Changing a helical minibinder against methylated-DNA--protein-cysteine methyltransferase

The binder covered a largely helical surface of methylated-DNA--protein-cysteine methyltransferase, a DNA repair protein. This surface combined positively charged side chains, small polar ones and a few aromatic rings.

Target sequence: MIQKYYYYYNSPIGILEIGTTEDELISILYVDEKRKNTEQPEILKETIKQIQEYFNGTRKEFDIKFKLKGTGFQEKVWNALTDIPYGDTVSYKYIATKIGNEKAVRAVGNTNGRNIINIVVPCHRVIGANKSLTGYGGGLDKKSWLLKHEEKFSKIK

Starting binder sequence: EESEEERERRELKERLEERFIAFVISLDELADEIIERLPPEDRERFDRRAWEFSGRLYTEFERLIQ

Folding the sequences together gives this model.
């Protein structure tokens, strides 16, 4: 059994459950209630620090070893998200094309909304053709907040 | 550590999810073919409904295999 560790972070947009193994970040999910924090291996302490820095506007890129577990299609989508720069957005069509399946736009959108490592894997940076927030797993308010946050601090070094 | 029974169930779910995603991709292709043949004024409404339908399929599939 692989030991898992959790920390419940109060963010401006809700409670984040941050989950790791000893060596890898495995989840960042929006949850309705805090649970009791576990012990904190170094990877979890580092993740908490980097998330704090993201929300205070001083961190624009993450340096955290993470593991995305899913189907082959899901992993292609989520890995493609990691290339979207802070403060930028791309379309669902762009992601579908990048992973070699330009017709799979709605499958990409649904997979994007099922991102298991929020913020660090930047699913909030993918938008619909009409700049809609469709397909974001944390809800429209959270996605809008994150994009405004990144826009604000993208001009600040 | 994961038991043998837990591993077998996890692997089954993964196979079912792979097949489901392949099915949804086929539906995306069909939706796009339909949209290309629709009058321009109907395309956005159909596309929005296709997005809603796709989202519901994912939700129902997740409930089915829980």
């Amino acid at each position: 059994m692989i030991q898992k560790y959790y920390y419940y972070y109060n963010s401006p947009i809700g409670i984040l459950e941050i989950g790791t193994t000893e060596d890898e970040l495995i989840s960042i999910l929006y949850v309705d209630e805090k649970r009791k924090n576990t012990e904190q291996p170094e990877i979890l302490k580092e993740t908490i620090k980097q998330i704090q820095e993201y929300f205070n506007g001083t961190r624009k890129e993450f340096d955290i070893k993470f593991k995305l577990k899913g189907t082959g299609f899901q992993e292609k989508v989520w890995n493609a998200l990691t290339d979207i720069p802070y403060g930028d957005t791309v379309s669902y069509k762009y992601i579908a094309t990048k992973i070699g399946n330009e017709k799979a736009v709605r499958a990409v959108g649904n997979t994007n909304g099922r991102n298991i490592i929020n913020i660090v894997v930047p699913c909030h940076r993918v938008i619909g053709a009409n700049k809609s927030l469709t397909g974001y797993g944390g809800g429209l308010d959270k996605k809008s907040w994150l994009l405004k946050h990144e826009e604000k601090f993208s001009k600040i070094k | 550590e994961e038991s043998e029974e837990e591993r077998e169930r996890r692997e089954l779910k993964e196979r079912l999810e792979e097949r489901f995603i392949a099915f949804v991709i086929s539906l995306d292709e069909l939706a796009d073919e339909i949209i290309e043949r629709l009058p321009p004024e109907d395309r956005e409404r159909f596309d929005r409904r296709a997005w809603e339908f796709s989202g519901r399929l994912y939700t129902e599939f997740e409930r089915l295999i829980q």

The binder's first helix ran from the target's T71 and F73 toward K103, A104 and R106. Its second helix lay across the target's Y92, R106, N110 and R114. All structures and binding outcomes here were computed, and none was measured. Each round made changes to the template, meaning the best design up to that point.

Round 1 tried V24M/E33D, and in comparison to the template, this binder showed a predicted gain in affinity. In the first helix, M24 lay against the target's A107 just as valine had, while neither acid at binder position 33 made a lasting contact. The contacts did not explain the gain. Both changes were carried forward.

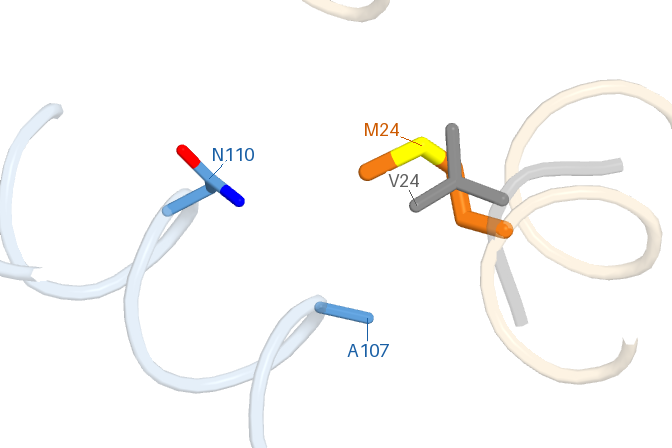
V24M beside the target's A107 and N110, with the old side chain gray, the new one orange and target residues blue. Only one of the repeated predictions is pictured each time, with dashes for its possible hydrogen bonds; the description keeps to bonds found in a majority of the models.

In round 2, the predicted effect of D28E/E52M on affinity was strongly detrimental. The binder's D28 had paired with the target's R106 and hydrogen bonded to the backbone of R106 and A107. E28 kept these interactions, but M24 lost touch with A107, and M52 gave up a marginal contact with the target's T134. The longer acid may have fitted less comfortably, though the contacts offered no clear cause for so large a loss.

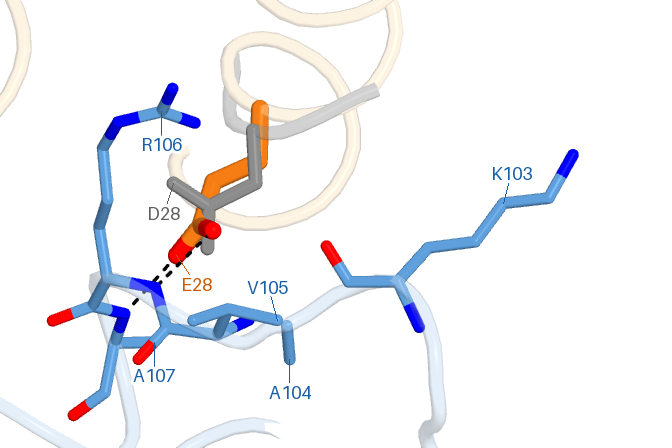
D28E with target residues K103 through A107.

When introduced in round 3, D47V/W51F greatly impaired predicted binding. In the second helix, D47 had formed a salt bridge with the target's R106, and W51 had rested on Y92, V105, R106 and G109. The binder shifted, and both replacements settled against the target's L133. Removing a charge partner and shrinking the ring together probably loosened the hold around R106.

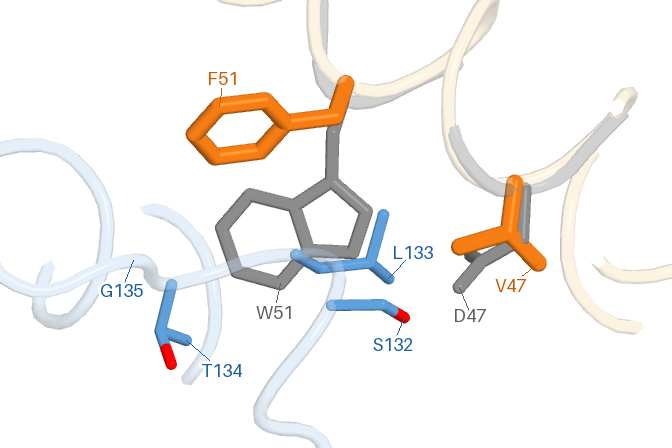
D47V/W51F near the target's L133 and T134, with the old binder laid onto the new pose.

Round 4 brought D28F/W51F, which showed a large loss of predicted affinity relative to the template. The model could not place this binder reliably, so its new contacts were unknown. Phenylalanine could supply neither the charge and hydrogen bonding of D28 nor the full breadth of W51, and either shortfall might have mattered.

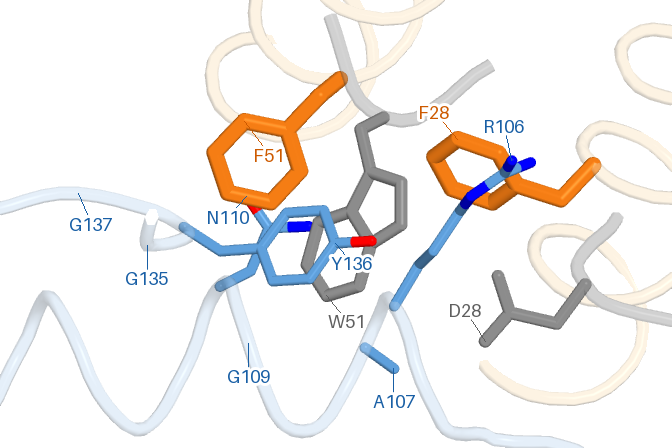
D28F/W51F with the target's R106, A107, G109 and N110.

For D32T/G55E in round 5, the expected effect on affinity was beneficial. T32 traded a salt bridge with the target's R106 for packing against K103 and a hydrogen bond to its backbone. In the second helix, G55 had only grazed the target, whereas E55 hydrogen bonded to N110, paired with R114 and lay against T134. An acid plausibly suited this polar, positive patch, although either change could have contributed. Both joined the template.

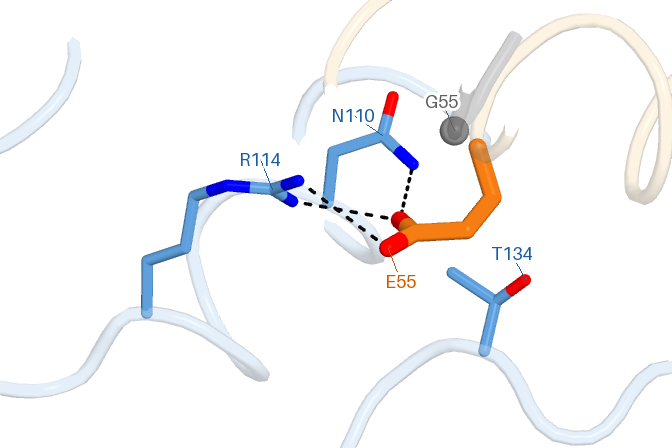
G55E with the target's N110, R114 and T134.

Introducing D28Y/E55R in round 6 severely impaired predicted binding. No dependable binding arrangement emerged. The changes removed the acids facing the target's R106 and R114, putting a bulky ring at one site and a positive charge at the other. Crowding and repulsion were reasonable suspects.

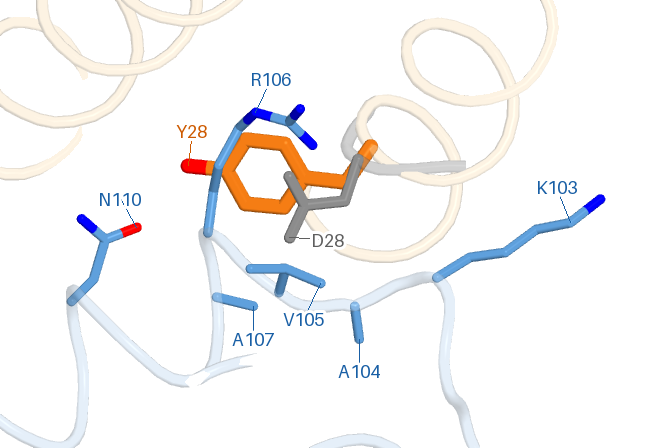
D28Y near the target's V105, R106 and A107, with the variant laid onto the earlier design's pose.

In round 7, the binder carrying W51D/E52D showed much lower predicted affinity than the template. D51 gained a salt bridge with the target's R106 but abandoned the tryptophan's packing against Y92, V105, G109 and N130. Binder position 52 had no lasting contact before or after. An extra charge pair apparently could not replace a broad ring.

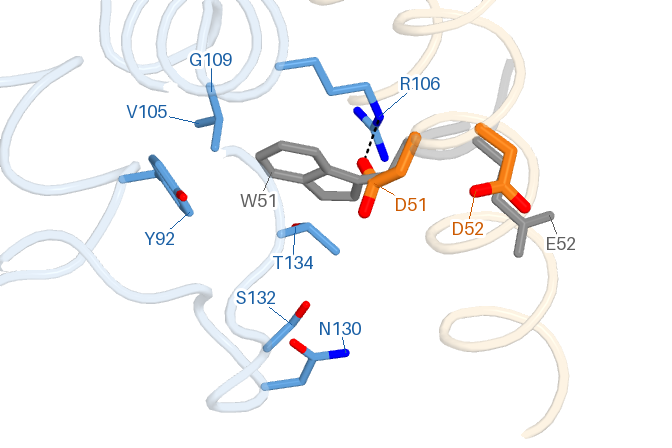
W51D/E52D with the target's Y92, V105, R106, G109 and N130.

The modelled effect of I21L/E55D in round 8 was detrimental. In the first helix, L21 still met the target's T71 and Q74 but lost F73. D55, one carbon shorter than glutamate, only brushed N110 and no longer engaged R114 or T134. Keeping the same chemical class had preserved neither set of contacts.

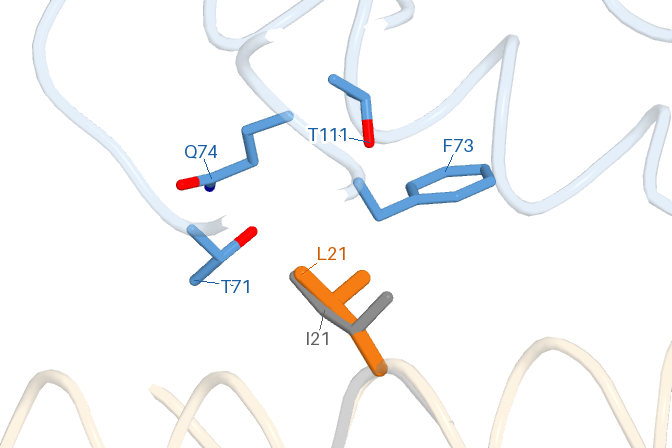
I21L with the target's T71, F73 and Q74.

When added in round 9, E18A/E62R impaired predicted binding. A18 still touched the target's T71 but could not make the glutamate's hydrogen bond to the G72 backbone. In the second helix, R62 replaced a salt bridge to the target's R114 with a nearby like charge, and the binder's E55 lost its bond to N110. Both lost hydrogen bonds and repulsion could have played a part.

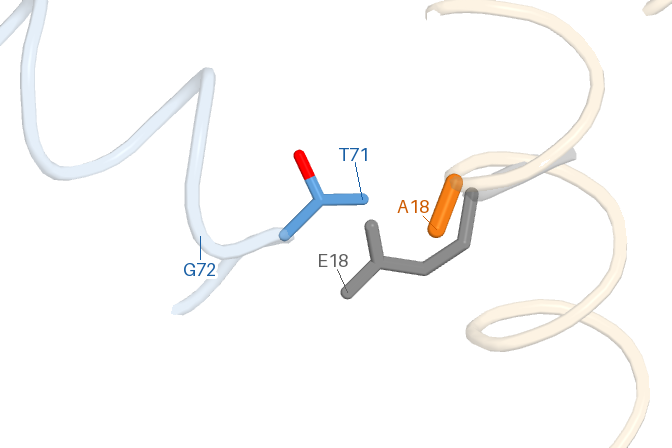
E18A with the target's T71 and G72.

Round 10 tested I21N/T59W, which showed a loss of predicted affinity against the template. N21 stayed on the target's T71 and F73 but left Q74, while the binder's neighboring E17 and I25 also shed contacts. W59 hardly reached the target's R114, much like the threonine before it. The added bulk thus offered little to offset a seemingly looser first helix.

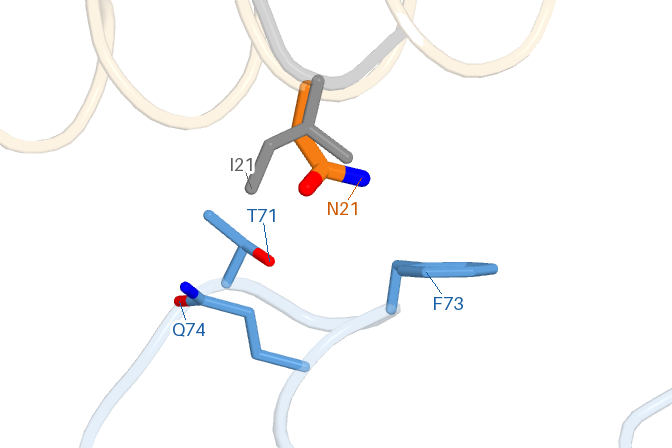
I21N with the target's T71, F73 and Q74.

In round 11, the computed effect of I35T/E55D was detrimental. Binder position 35 merely skimmed the target's R106 with either side chain, while D55 again failed to engage R114 and T134. Seen alongside round 8, this suggested that position 55 needed glutamate's reach as well as its charge, though E55D was never tested alone.

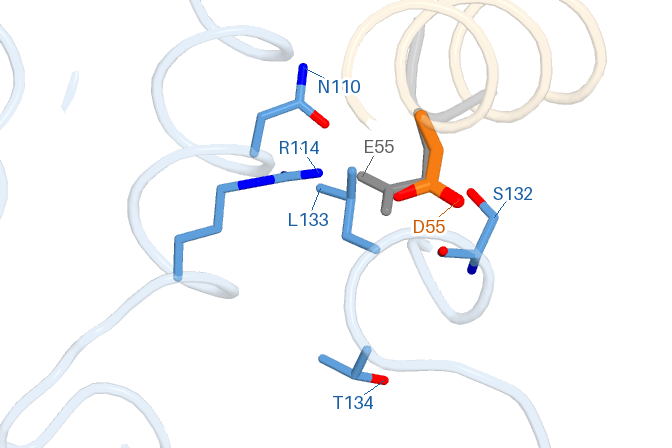
E55D with the target's N110, R114 and T134.

Introduced in round 12, E1D/E17I had essentially no effect on predicted binding. At the binder's tip, D1 added a hydrogen bond to the backbone of the target's M1. I17 kept contact with T71 but gave up the bond to Q74, and the binder's E18 lost its bond to G72. These exchanges either balanced out or mattered little, and the template was retained.

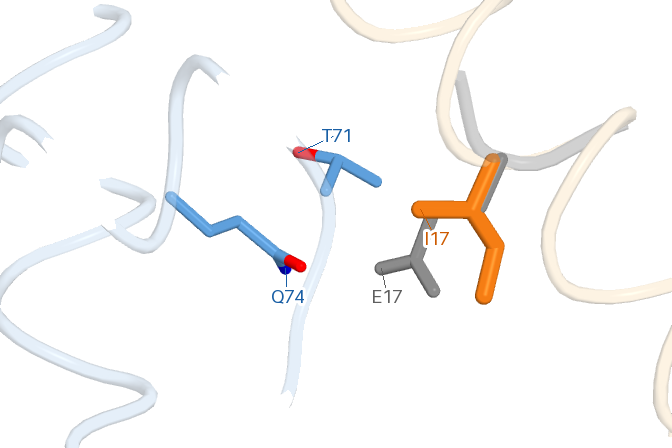
E17I with the target's T71 and Q74.

Compared with the template, the R48G/W51E binder of round 13 lost predicted affinity. Binder position 48 had no lasting contact in either form, although glycine can destabilize a helix. E51 only grazed the target's R106 and T134, giving up the broad packing of the tryptophan. Once more, an acid seemed a poor substitute for the ring.

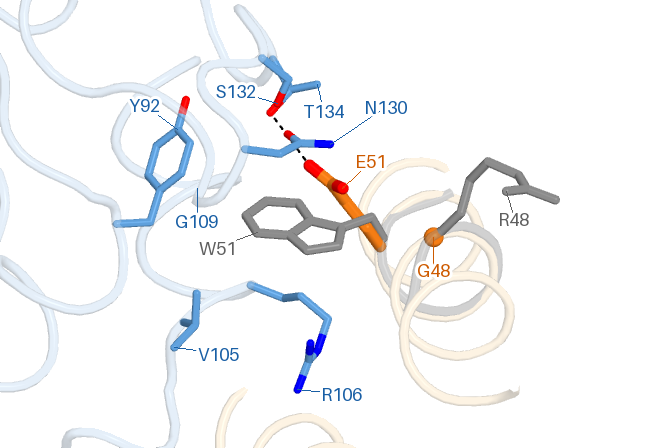
R48G/W51E with the target's Y92, V105, R106, G109 and T134.

The expected effect of I21D/Y58W in round 14 was detrimental. D21 hydrogen bonded to the target's T71 but no longer touched F73 or Q74. In the second helix, W58 still lay on N110 and R114 but lacked the tyrosine's hydrogen bond to Q74, which also lost its bond to the binder's E17. The new bond to T71 apparently did not make up for these losses.

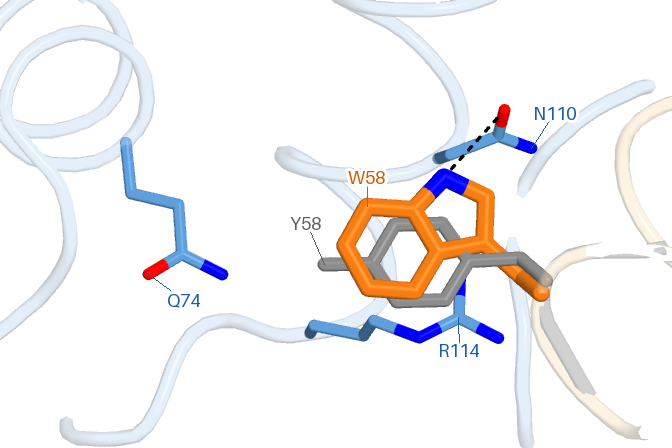
Y58W with the target's Q74, N110 and R114.

When introduced in round 15, I21Q/A31L improved predicted binding. Q21 hydrogen bonded to the target's T71 while staying against F73, a combination that leucine, asparagine and aspartate had not achieved. Farther along the first helix, L31 packed against R106, which alanine had scarcely reached. Either change might have outweighed the contacts lost by the binder's E17 and I25, and both entered the template.

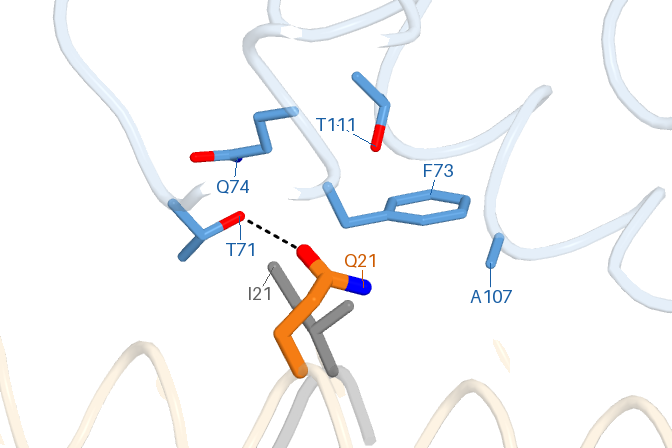
I21Q with the target's T71, F73 and Q74.

In round 16, the binder carrying I25W/S54T showed a large drop in predicted affinity from the template. W25 kept contact with the target's F73 and added N101 and A104, but the binder's Q21 lost its bond to T71. T54 hydrogen bonded to N110 as serine had. The larger ring or the branched threonine may have disturbed the fit, but the contacts did not account for the size of the drop.

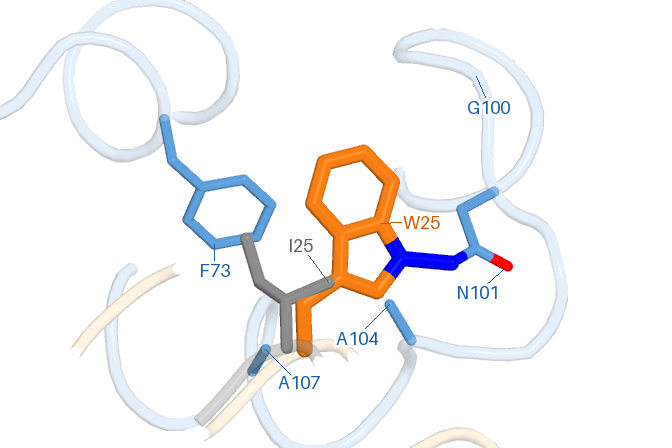
I25W with the target's F73, N101 and A104.

For E14Y/E62Y in round 17, little or no effect on affinity was expected. Y14 gave up a salt bridge with the target's K69 and only brushed G70 through G72. Y62 lay against R114 without the former salt bridge, and the binder's Q21, D28 and S54 each lost a hydrogen bond. The contacts left the even outcome unexplained, though it suggested that these outer salt bridges were dispensable. Neither change was kept.

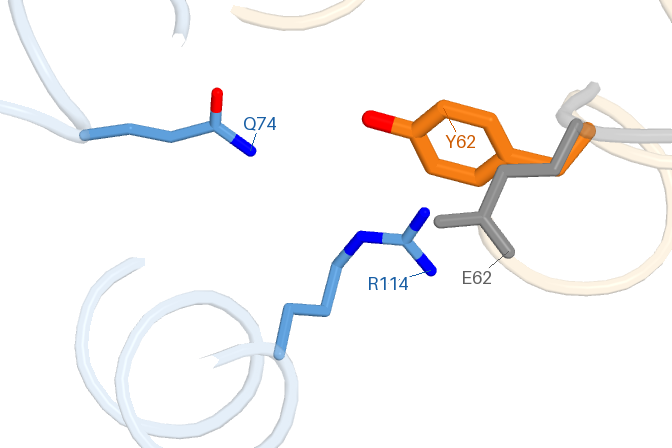
E62Y with the target's Q74 and R114.

The best design overall came from round 15 and carried I21Q/V24M/A31L/D32T/E33D/G55E. Its interface was modelled with confidence, and its predicted binding was far better than that of the starting binder.

Final binder sequence: EESEEERERRELKERLEERFQAFMISLDELLTDIIERLPPEDRERFDRRAWEFSERLYTEFERLIQ

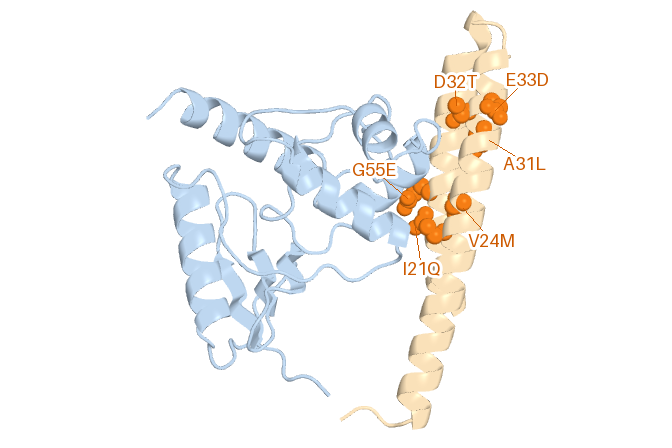
The whole final complex, with the target pale blue, the binder pale orange and the side chains that differ from the start shown as orange spheres.

Because changes came in pairs, each position's role remained an inference. The predictions favored a binder that surrounded the target's R106, with a short acid at binder position 28 that also bonded to the nearby backbone, another acid at 47 and leucine at 31. Beside these, tryptophan at 51 provided broad packing over the target's Y92, V105 and G109. At the target's N110 and R114, the favored binder residues were a small hydroxyl at 54, a long acid at 55 and tyrosine at 58. Along the first helix, glutamine at 21 and isoleucine at 25 covered the target's T71 and F73, and threonine at 32 met K103.

The predictions disfavored designs with longer or aromatic side chains at binder position 28, smaller or acidic ones at 51, a shortened acid at 55, tryptophan at 25, or positive charges facing the target's R114. Binder positions 1, 14 and 17 appeared more tolerant, as did 62 when its replacement was uncharged.